Shaping a helical minibinder to the surface of EngB

A surface that mixes oily and charged side chains poses a chemical problem: a binder must cover the hydrophobic parts without shutting the charges away from water or a partner. Such is this site on the probable GTP-binding protein EngB from Francisella tularensis subsp. holarctica. It is mostly helical, with tryptophan, phenylalanine, leucine and methionine lying among glutamates and basic residues.

Target sequence: MNYSKAKYIMGAAKVSQLPEDTGVEVAFAGRSNAGKSSALNTLTDQKGLARVSKTPGRTQLINLFDLGNNNRLVDLPGYGYAKVSESIKRQWQSEMENYLTSRKCLNGIVLLVDSRHELKEFDSLMIEMAISFDLNLHILLTKADKLNNKERAQANRMIESFLKTFVSTDKISYQLFSSLTKMGLDKFKEKLDTWYQ

Starting binder, 79 residues: IEELIRELLEHLRRHDPEHGRHFEAFVRRERARAGGSEAKLIRYVIVFTMFVGLMQPSARIRAEARRIRRRLRRLLAQH

Predicted starting complex, target first:
């Protein structure tokens, strides 16, 4: 796959506005400060690609990017970002629920986790959801350039220990990653290539 | 699955009626989408309880959603 050819398609407020539910989608999820925008920009080698999701008035959109051959990148809005009205929050929740329950072409989730912190409830819930749906999930332990070797080992053990609490985690994988140094970028591309058609 | 849906709905109606109405509408929609599959409906309700955990300001409601989610996962494992 050539991720540098990614092109913005649309921002959708509702799942009903998305393209036909065919081909393959991979969704990016994470807390607003986990490095999702940087990871998308690094993966695609396009500085402006993730900027659309941060445009005022568009922070709650599902942003889609075309990869060709009916493959798409999906940038899900992060949670915990700037204050919005309660009605916008409820609509966001409703549409995220709908995306995860209805979108059949969703083949995998890339979950951004800040490697310097413990798993947050969002991270744990996304992993549980992927296991429950038998869905591919790949964890990027981001900002790994800020860790020494001991801290990197601890970050890996954190994920390993959490996954051991489940009977089967065959479709769950994880790696260290740095957008700044591009640590793990080739491995990340190789993983994504296995999910796309 | 019906007992767990009722428990969560009653809890939401008591403590956050607007969220209760949202859950009721969600279940109606997802029941139709599940096409009679109990396993699919269980998975859909698990997603709802996940978002309760993320978005609900009430610790009481979040705790109830977590309790329901654990029971839903056990029920799903029997399928």
């Amino acid at each position: 796959m050539n991720y540098s050819k990614a092109k913005y398609i649309m921002g959708a407020a509702k799942v009903s506005q998305l393209p036909e539910d065919t081909g393959v989608e991979v969704a990016f999820a994470g807390r607003s400060n986990a490095g999702k925008s940087s990871a998308l920009n690094t993966l695609t080698d396009q500085k402006g690609l993730a900027r659309v999701s941060k445009t005022p008035g568009r922070t709650q959109l599902i942003n889609l990017f075309d990869l060709g051959n009916n493959n798409r990148l999906v940038d899900l809005p992060g949670y915990g970002y700037a204050k919005v009205s309660e009605s916008i929050k409820r609509q966001w929740q409703s549409e995220m629920e709908n995306y995860l329950t209805s979108r059949k072409c969703l083949n995998g989730i890339v979950l951004l986790v800040d490697s310097r912190h413990e798993l947050k409830e969002f991270d744990s819930l996304m992993i549980e959801m992927a296991i429950s749906f038998d869905l591919n999930l790949h964890i990027l332990l981001t900002k790994a350039d800020k860790l020494n070797n001991k801290e990197r080992a601890q970050a890996n053990r954190m994920i390993e220990s959490f996954l051991k609490t489940f009977v089967s985690t065959d479709k769950i994988s994880y790696q260290l990653f740095s957008s700044l140094t591009k640590m793990g970028l080739d491995k990340f591309k190789e993983k994504l290539d296995t999910w796309y058609q | 699955i019906e007992e767990l849906i009722r428990e969560l709905l009653e809890h939401l109606r008591r403590h956050d009626p607007e969220h209760g109405r949202h859950f009721e509408a969600f279940v109606r929609r997802e029941r139709a989408r599940a096409g009679g599959s109990e396993a699919k409906l269980i998975r859909y309700v698990i997603v709802f309880t996940m978002f309760v955990g993320l978005m609900q300001p009430s610790a009481r409601i979040r705790a109830e959603a977590r309790r329901i989610r654990r029971r839903l996962r056990r029920l799903l494992a029997q399928h």

The starting binder meets the site mainly through its second and third helices, while arginines on the fourth reach target E121 and E128. Each candidate is compared with the reference, the best design so far, which is initially the starting sequence. All structures and outcomes here are computed predictions, and none has been checked by experiment. Replacements always refer to the binder, and the residues they touch belong to the target.

The first candidate is H22M, in the second helix, where the histidine rests against target S94 and hydrogen-bonds to E97. Predicted binding is essentially unchanged, so the reference stays. Methionine gives up the hydrogen bond and lies against R90 instead, plausibly an even trade of polar contact for packing.

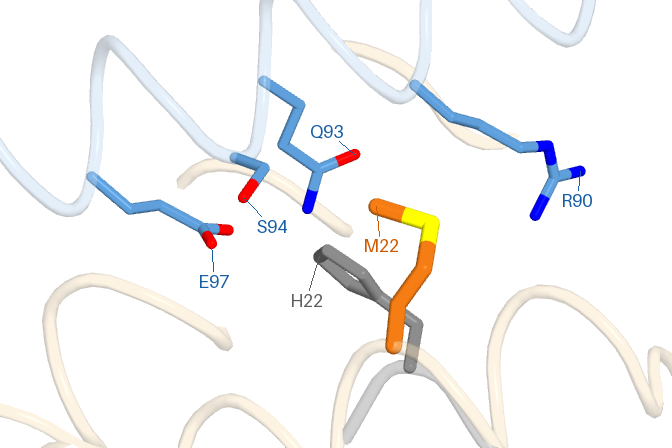
H22M near target R90, Q93, S94 and E97, with the old side chain in gray, the new in orange and target residues in blue. Dashes in these pictures mark polar contacts in a single prediction; a bond that most other predictions lack is treated as absent in the text.

Farther along that helix, R33L replaces an arginine that hydrogen-bonds to target N98 and leans on S102. The candidate scores level with the reference and is not kept. Leucine only grazes S102, suggesting that the arginine's contacts add little in this pose.

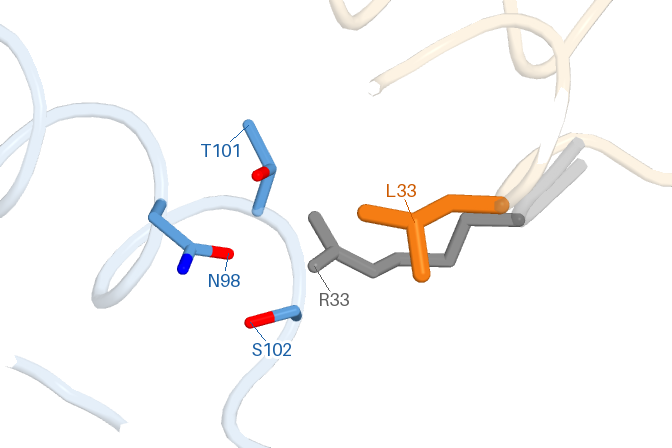
R33L with target N98, T101 and S102.

V47N/F48L/R69M alters the third and fourth helices. Binder V47 sits against target E97, L100, T101 and F133, F48 touches E97, and R69 forms a salt bridge with E128. The combination is predicted to weaken binding greatly, and no reliable bound arrangement emerges. A polar amide among hydrophobic neighbours is one possible cause, but the smaller residue at 48 and the removed charge could also matter.

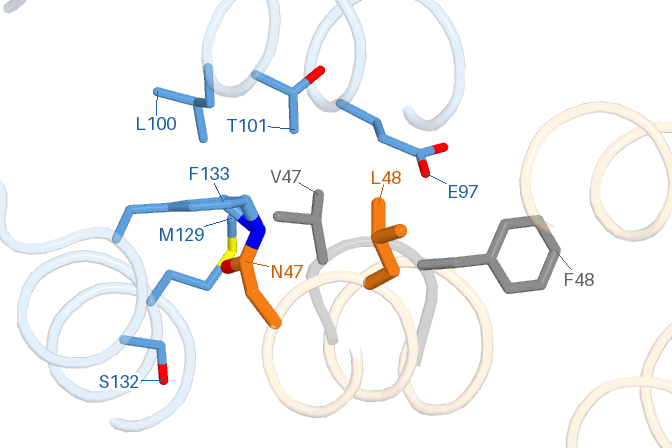
V47N and F48L with target E97, L100, T101, M129, S132 and F133.

G53F puts a ring on the third helix, where glycine just brushes target E121. Expected binding stays about the same, and the reference stands. The phenylalanine reaches L125, but binder L54 loses its own contact with that residue. The ring seems to redistribute packing more than add to it.

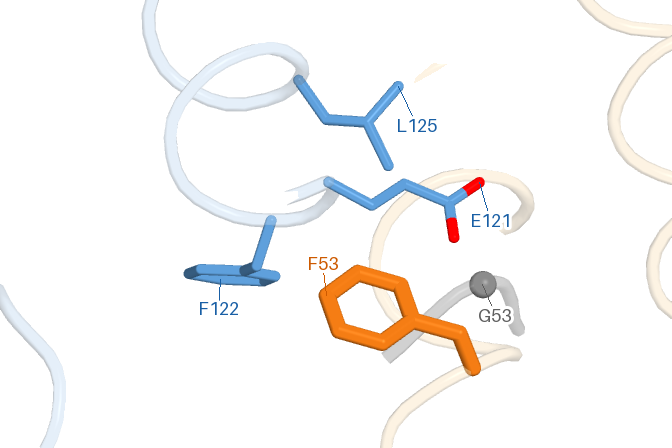
G53F with target E121, F122 and L125.

F51K changes a third-helix phenylalanine nestled among target W92, Q93, M96, E97 and L100. This candidate is expected to be a much weaker binder, and its placement on the target becomes uncertain. Although E97 offers an opposite charge, the surroundings are largely hydrophobic, and burying a lysine there is probably costly.

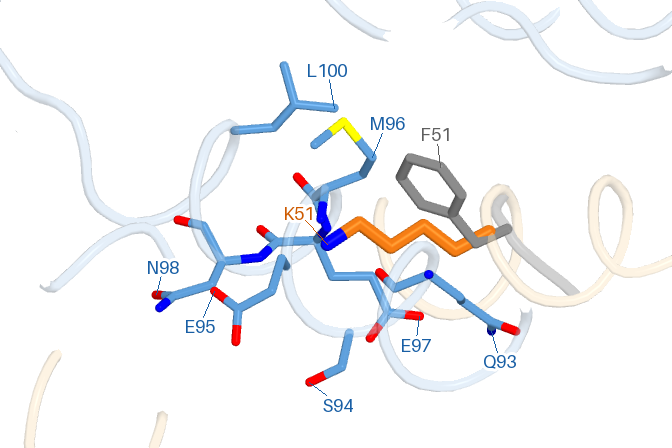
F51K, overlaid on the reference pose, with target Q93, S94, E95, M96, E97, N98 and L100.

F51L/M55D/R69Q changes the same phenylalanine, along with binder M55, which lies against target K89, W92 and Q93, and R69, the partner of E128. It scores about the same as the reference and is set aside. The binder shifts, with L51 meeting E97 and L125, D55 touching Q93, and Q69 finding no lasting partner. Several second-helix hydrogen bonds disappear, while binder R33 gains contacts with T101 and F133. Those gains may offset the losses, and leucine at least keeps position 51 hydrophobic.

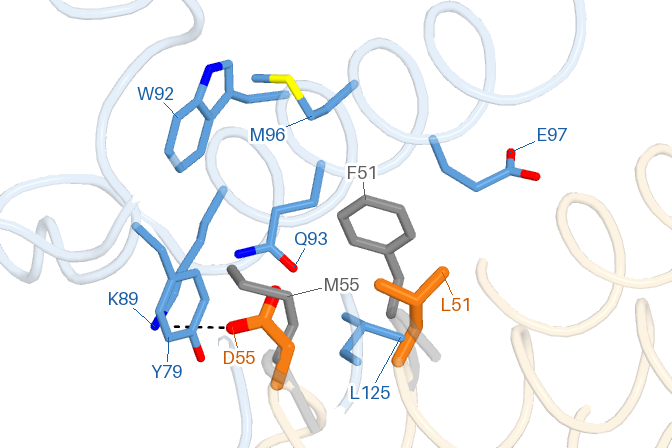
F51L and M55D with target Y79, K89, W92, Q93, M96, E97 and L125.

E30M replaces a second-helix glutamate that hydrogen-bonds to target T101. It is predicted to strengthen binding greatly, and becomes the reference. Methionine packs against F133 as the binder settles into a different pose. Binder R33 now hydrogen-bonds to the backbone of T101 and also lies on F133, while Y44 gains S132. A flexible, nonpolar side chain likely suits the aromatic ring better than a carboxylate does, although the shift may supply part of the benefit.

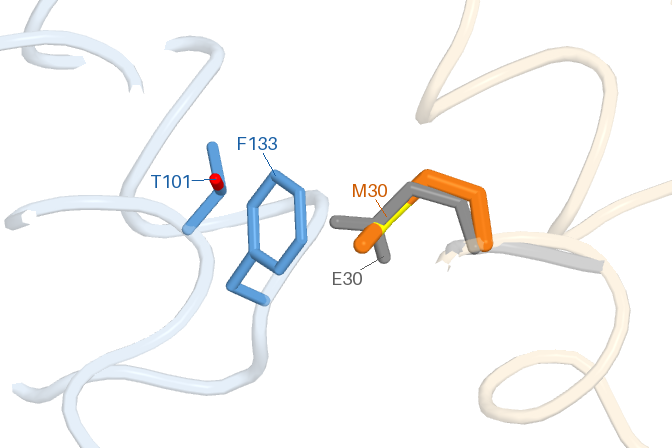
E30M with target T101 and F133, the earlier binder overlaid on the candidate's pose.

In this pose, third-helix M50 lies along target S124, L125 and E128, and the next candidate is M50F. It scores far below the reference. The ring touches L125 and M129, but binder M30 and R33 both lose their packing on F133, and L54 leaves E121. A rigid ring may fit poorly where methionine can bend, disturbing contacts some distance away.

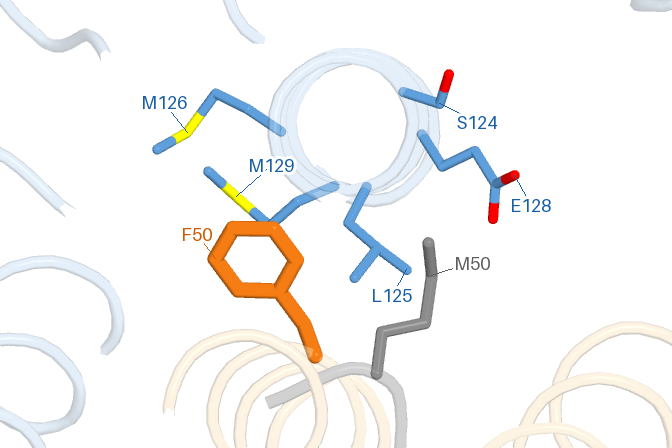
M50F with target S124, L125, M126, E128 and M129.

R29P/V47G/V52Q involves two residues with only faint contacts, binder R29 near target N98, T101 and S102, and V52 near Q93. Binder V47 now rests on E128, M129 and F133. The set is predicted to impair binding severely, leaving no dependable pose. Proline and glycine both tend to destabilize helices, and glycine also removes the valine's packing, so either the fold or the interface could be suffering.

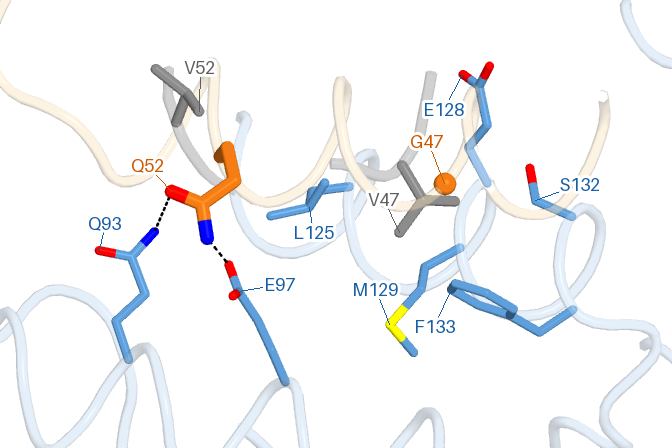
V47G and V52Q with target Q93, E97, L125, E128, M129, S132 and F133.

F51R returns to the phenylalanine, now surrounded by target Q93, M96, E97, L125 and M129. A much weaker binder is expected. Arginine does form a salt bridge with E97, but the contacts with M96, L125 and M129 vanish, and binder M55 pulls away from Y79 and W92. Together with the lysine result, this suggests that a charge pair cannot repay the lost hydrophobic packing.

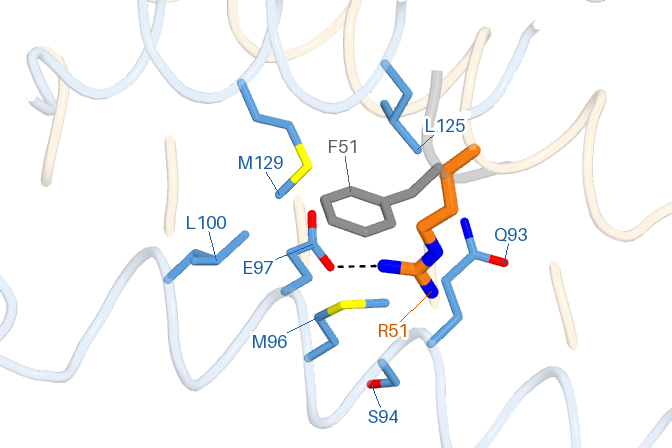
F51R with target Q93, S94, M96, E97, L100, L125 and M129.

H19K/V27A/Q56H acts on the margins. In the second helix, H19 skims target Q93 and V27 has no regular partner, while loop residue Q56 grazes R90. Predicted binding hardly moves, and the reference is retained. K19 only brushes Q93 and S94, and neither A27 nor H56 holds a contact, consistent with these positions contributing little.

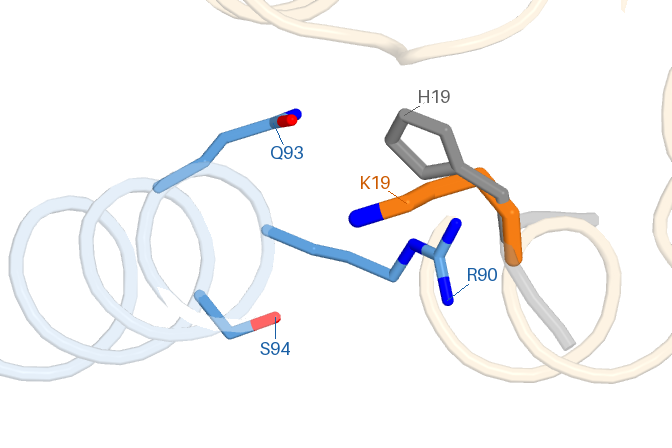
H19K with target R90, Q93 and S94.

H19V/F26Y/R33S lies entirely in the second helix. Besides the lightly engaged H19, it replaces F26, which packs against target E97 and T101, and R33, which holds the T101 backbone and F133. It is predicted to weaken binding. V19 just reaches R90, Y26 makes only glancing contacts, and serine is out of steady reach of the target. Looser packing at 26 and the loss of the arginine are both reasonable explanations.

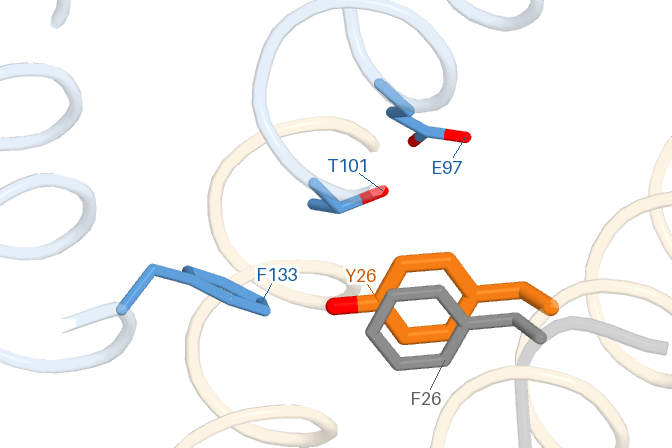
F26Y with target E97, T101 and F133.

R33F/F51L/R73H replaces that same arginine, the phenylalanine lying against target M96, L125 and M129, and fourth-helix R73, which forms a salt bridge with E128. The candidate scores far below the reference and has no well-defined pose. Leucine at 51 was tolerated in an earlier combination, so it cannot simply be blamed. Giving up both arginines while shrinking that side chain may remove too much at once.

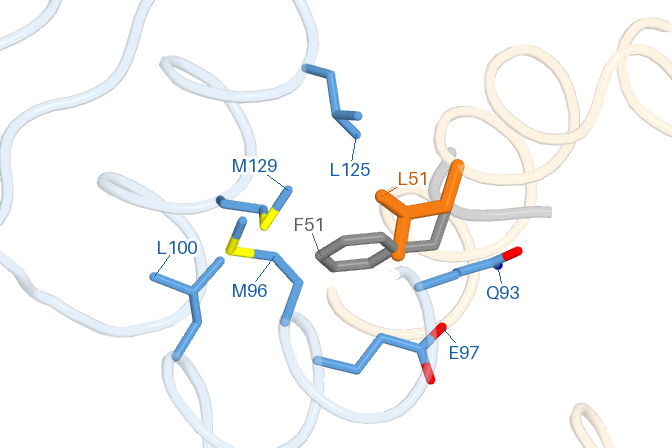
F51L with target Q93, M96, E97, L100, L125 and M129.

In F26L/M50L/P57S, the original residues contact target E97 and T101 (F26), S124, L125 and E128 (M50), and E86 (the loop residue P57). Binding is predicted to weaken sharply. L26 keeps the same partners, L50 keeps L125 and E128, and S57 hydrogen-bonds to E86, so the local contacts explain little. As with M50F, however, binder M30 comes off F133, hinting that the shape at 50 affects how the whole binder sits.

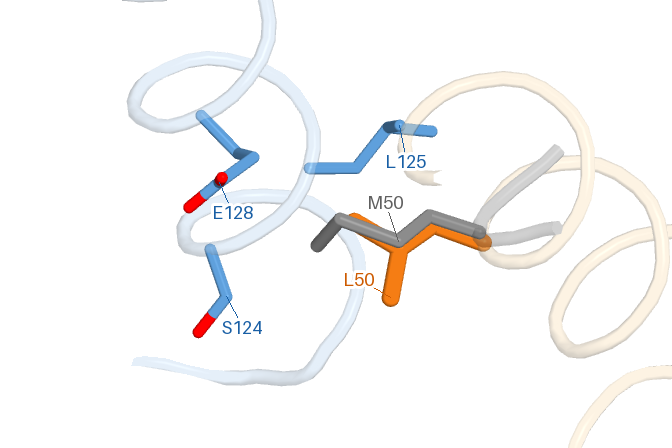
M50L with target S124, L125 and E128.

D16E/Y44D/F51W changes a loop aspartate paired with target R90, a third-helix tyrosine lying on S132 and F133, and again F51 in its pocket. This is expected to be a weaker binder. E16 preserves the salt bridge, D44 hydrogen-bonds to S132, and W51 keeps the phenylalanine's neighbours while adding a hydrogen bond to E97. Yet binder positions 30, 44 and 47 all lose contact with F133. Uncovering that ring probably outweighs the new hydrogen bonds, though no single replacement can be held responsible.

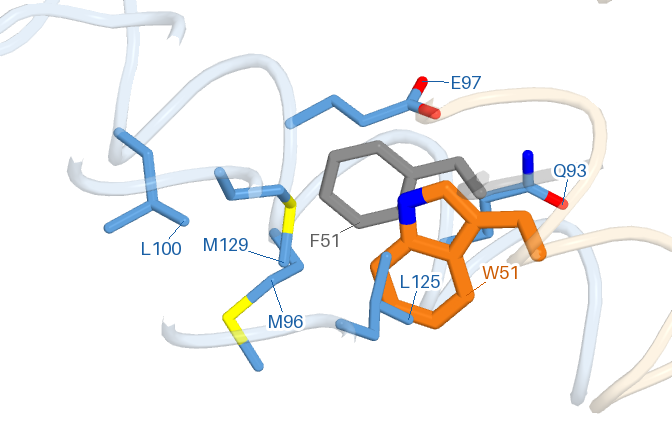
F51W with target Q93, M96, E97, L100, L125 and M129.

D16H/V47L/L54P replaces the partner of target R90, the valine on E128, M129 and F133, and third-helix L54. That leucine packs against Y79, E121 and F122, and its backbone hydrogen-bonds to Y79. The candidate is predicted to impair binding heavily and cannot be placed reliably. Proline may distort the helix near Y79, though the lost salt bridge or crowding at 47 could contribute.

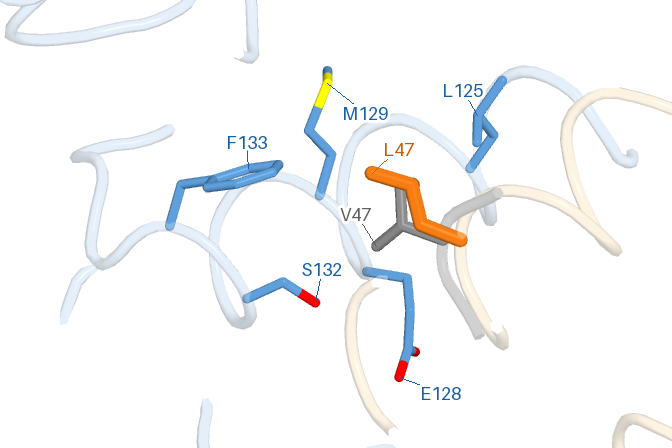
V47L with target L125, E128, M129, S132 and F133.

H22M/L54V/I61V combines changes at H22, hydrogen-bonded to target E97, at L54, beside Y79, E121 and F122, and at fourth-helix I61, which has no persistent target contact. It is predicted to improve binding and becomes the reference. M22 lies against R90 and Q93, V54 keeps the backbone bond to Y79 while exchanging F122 for L125, and V61 stays clear of the target. Better packing at 22 or 54 may be responsible, but H22M alone was neutral in the starting design, so the credit stays with the set.

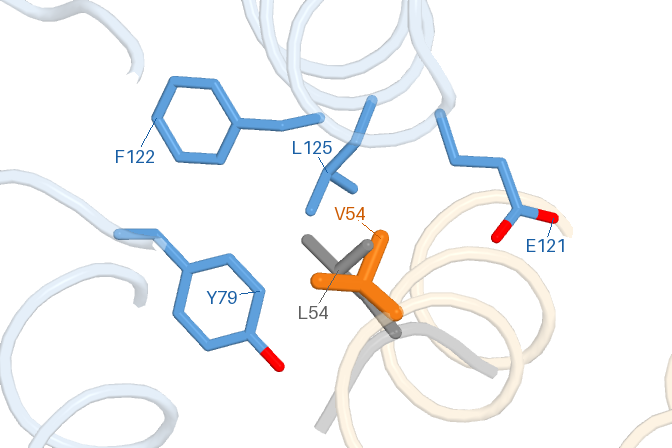
L54V with target Y79, E121, F122 and L125.

The best design overall is therefore E30M/H22M/L54V/I61V. It is expected to be a much stronger binder than the starting sequence, and its interface is predicted with confidence.

Final binder: IEELIRELLEHLRRHDPEHGRMFEAFVRRMRARAGGSEAKLIRYVIVFTMFVGVMQPSARVRAEARRIRRRLRRLLAQH

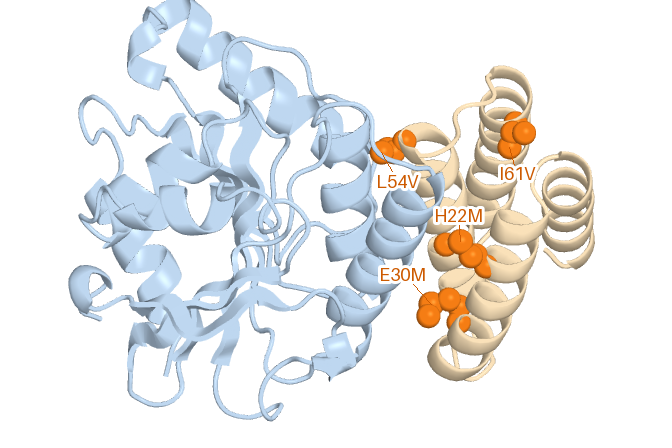
The final complex, with the target in pale blue, the binder in pale orange and side chains that differ from the start as orange spheres.

For this target, the predictions favor a hydrophobic centre on the binder's third helix. Position 51 suits an uncharged, nonpolar side chain, with phenylalanine reaching target W92, L125 and M129. Flexible methionine is preferred at 50, and valine remains the safest choice at 47, although its alternatives appear only in combinations. V54 and M55 extend this surface to target Y79.

The predictions also favor covering target F133. Methionine at binder position 30 gives the clearest gain, supported by R33 and Y44, while M22 and F26 continue the packing along the second helix. Charged side chains fit around the rim, where binder D16 and E18 meet target R90, R29 meets E97, and R73 meets E128.

The changes to avoid are a positive charge at 51, a rigid ring at 50 and, less certainly, proline or glycine replacements within the contacting helices. In these models, a new hydrogen bond or salt bridge does not make up for uncovering the target's hydrophobic side chains.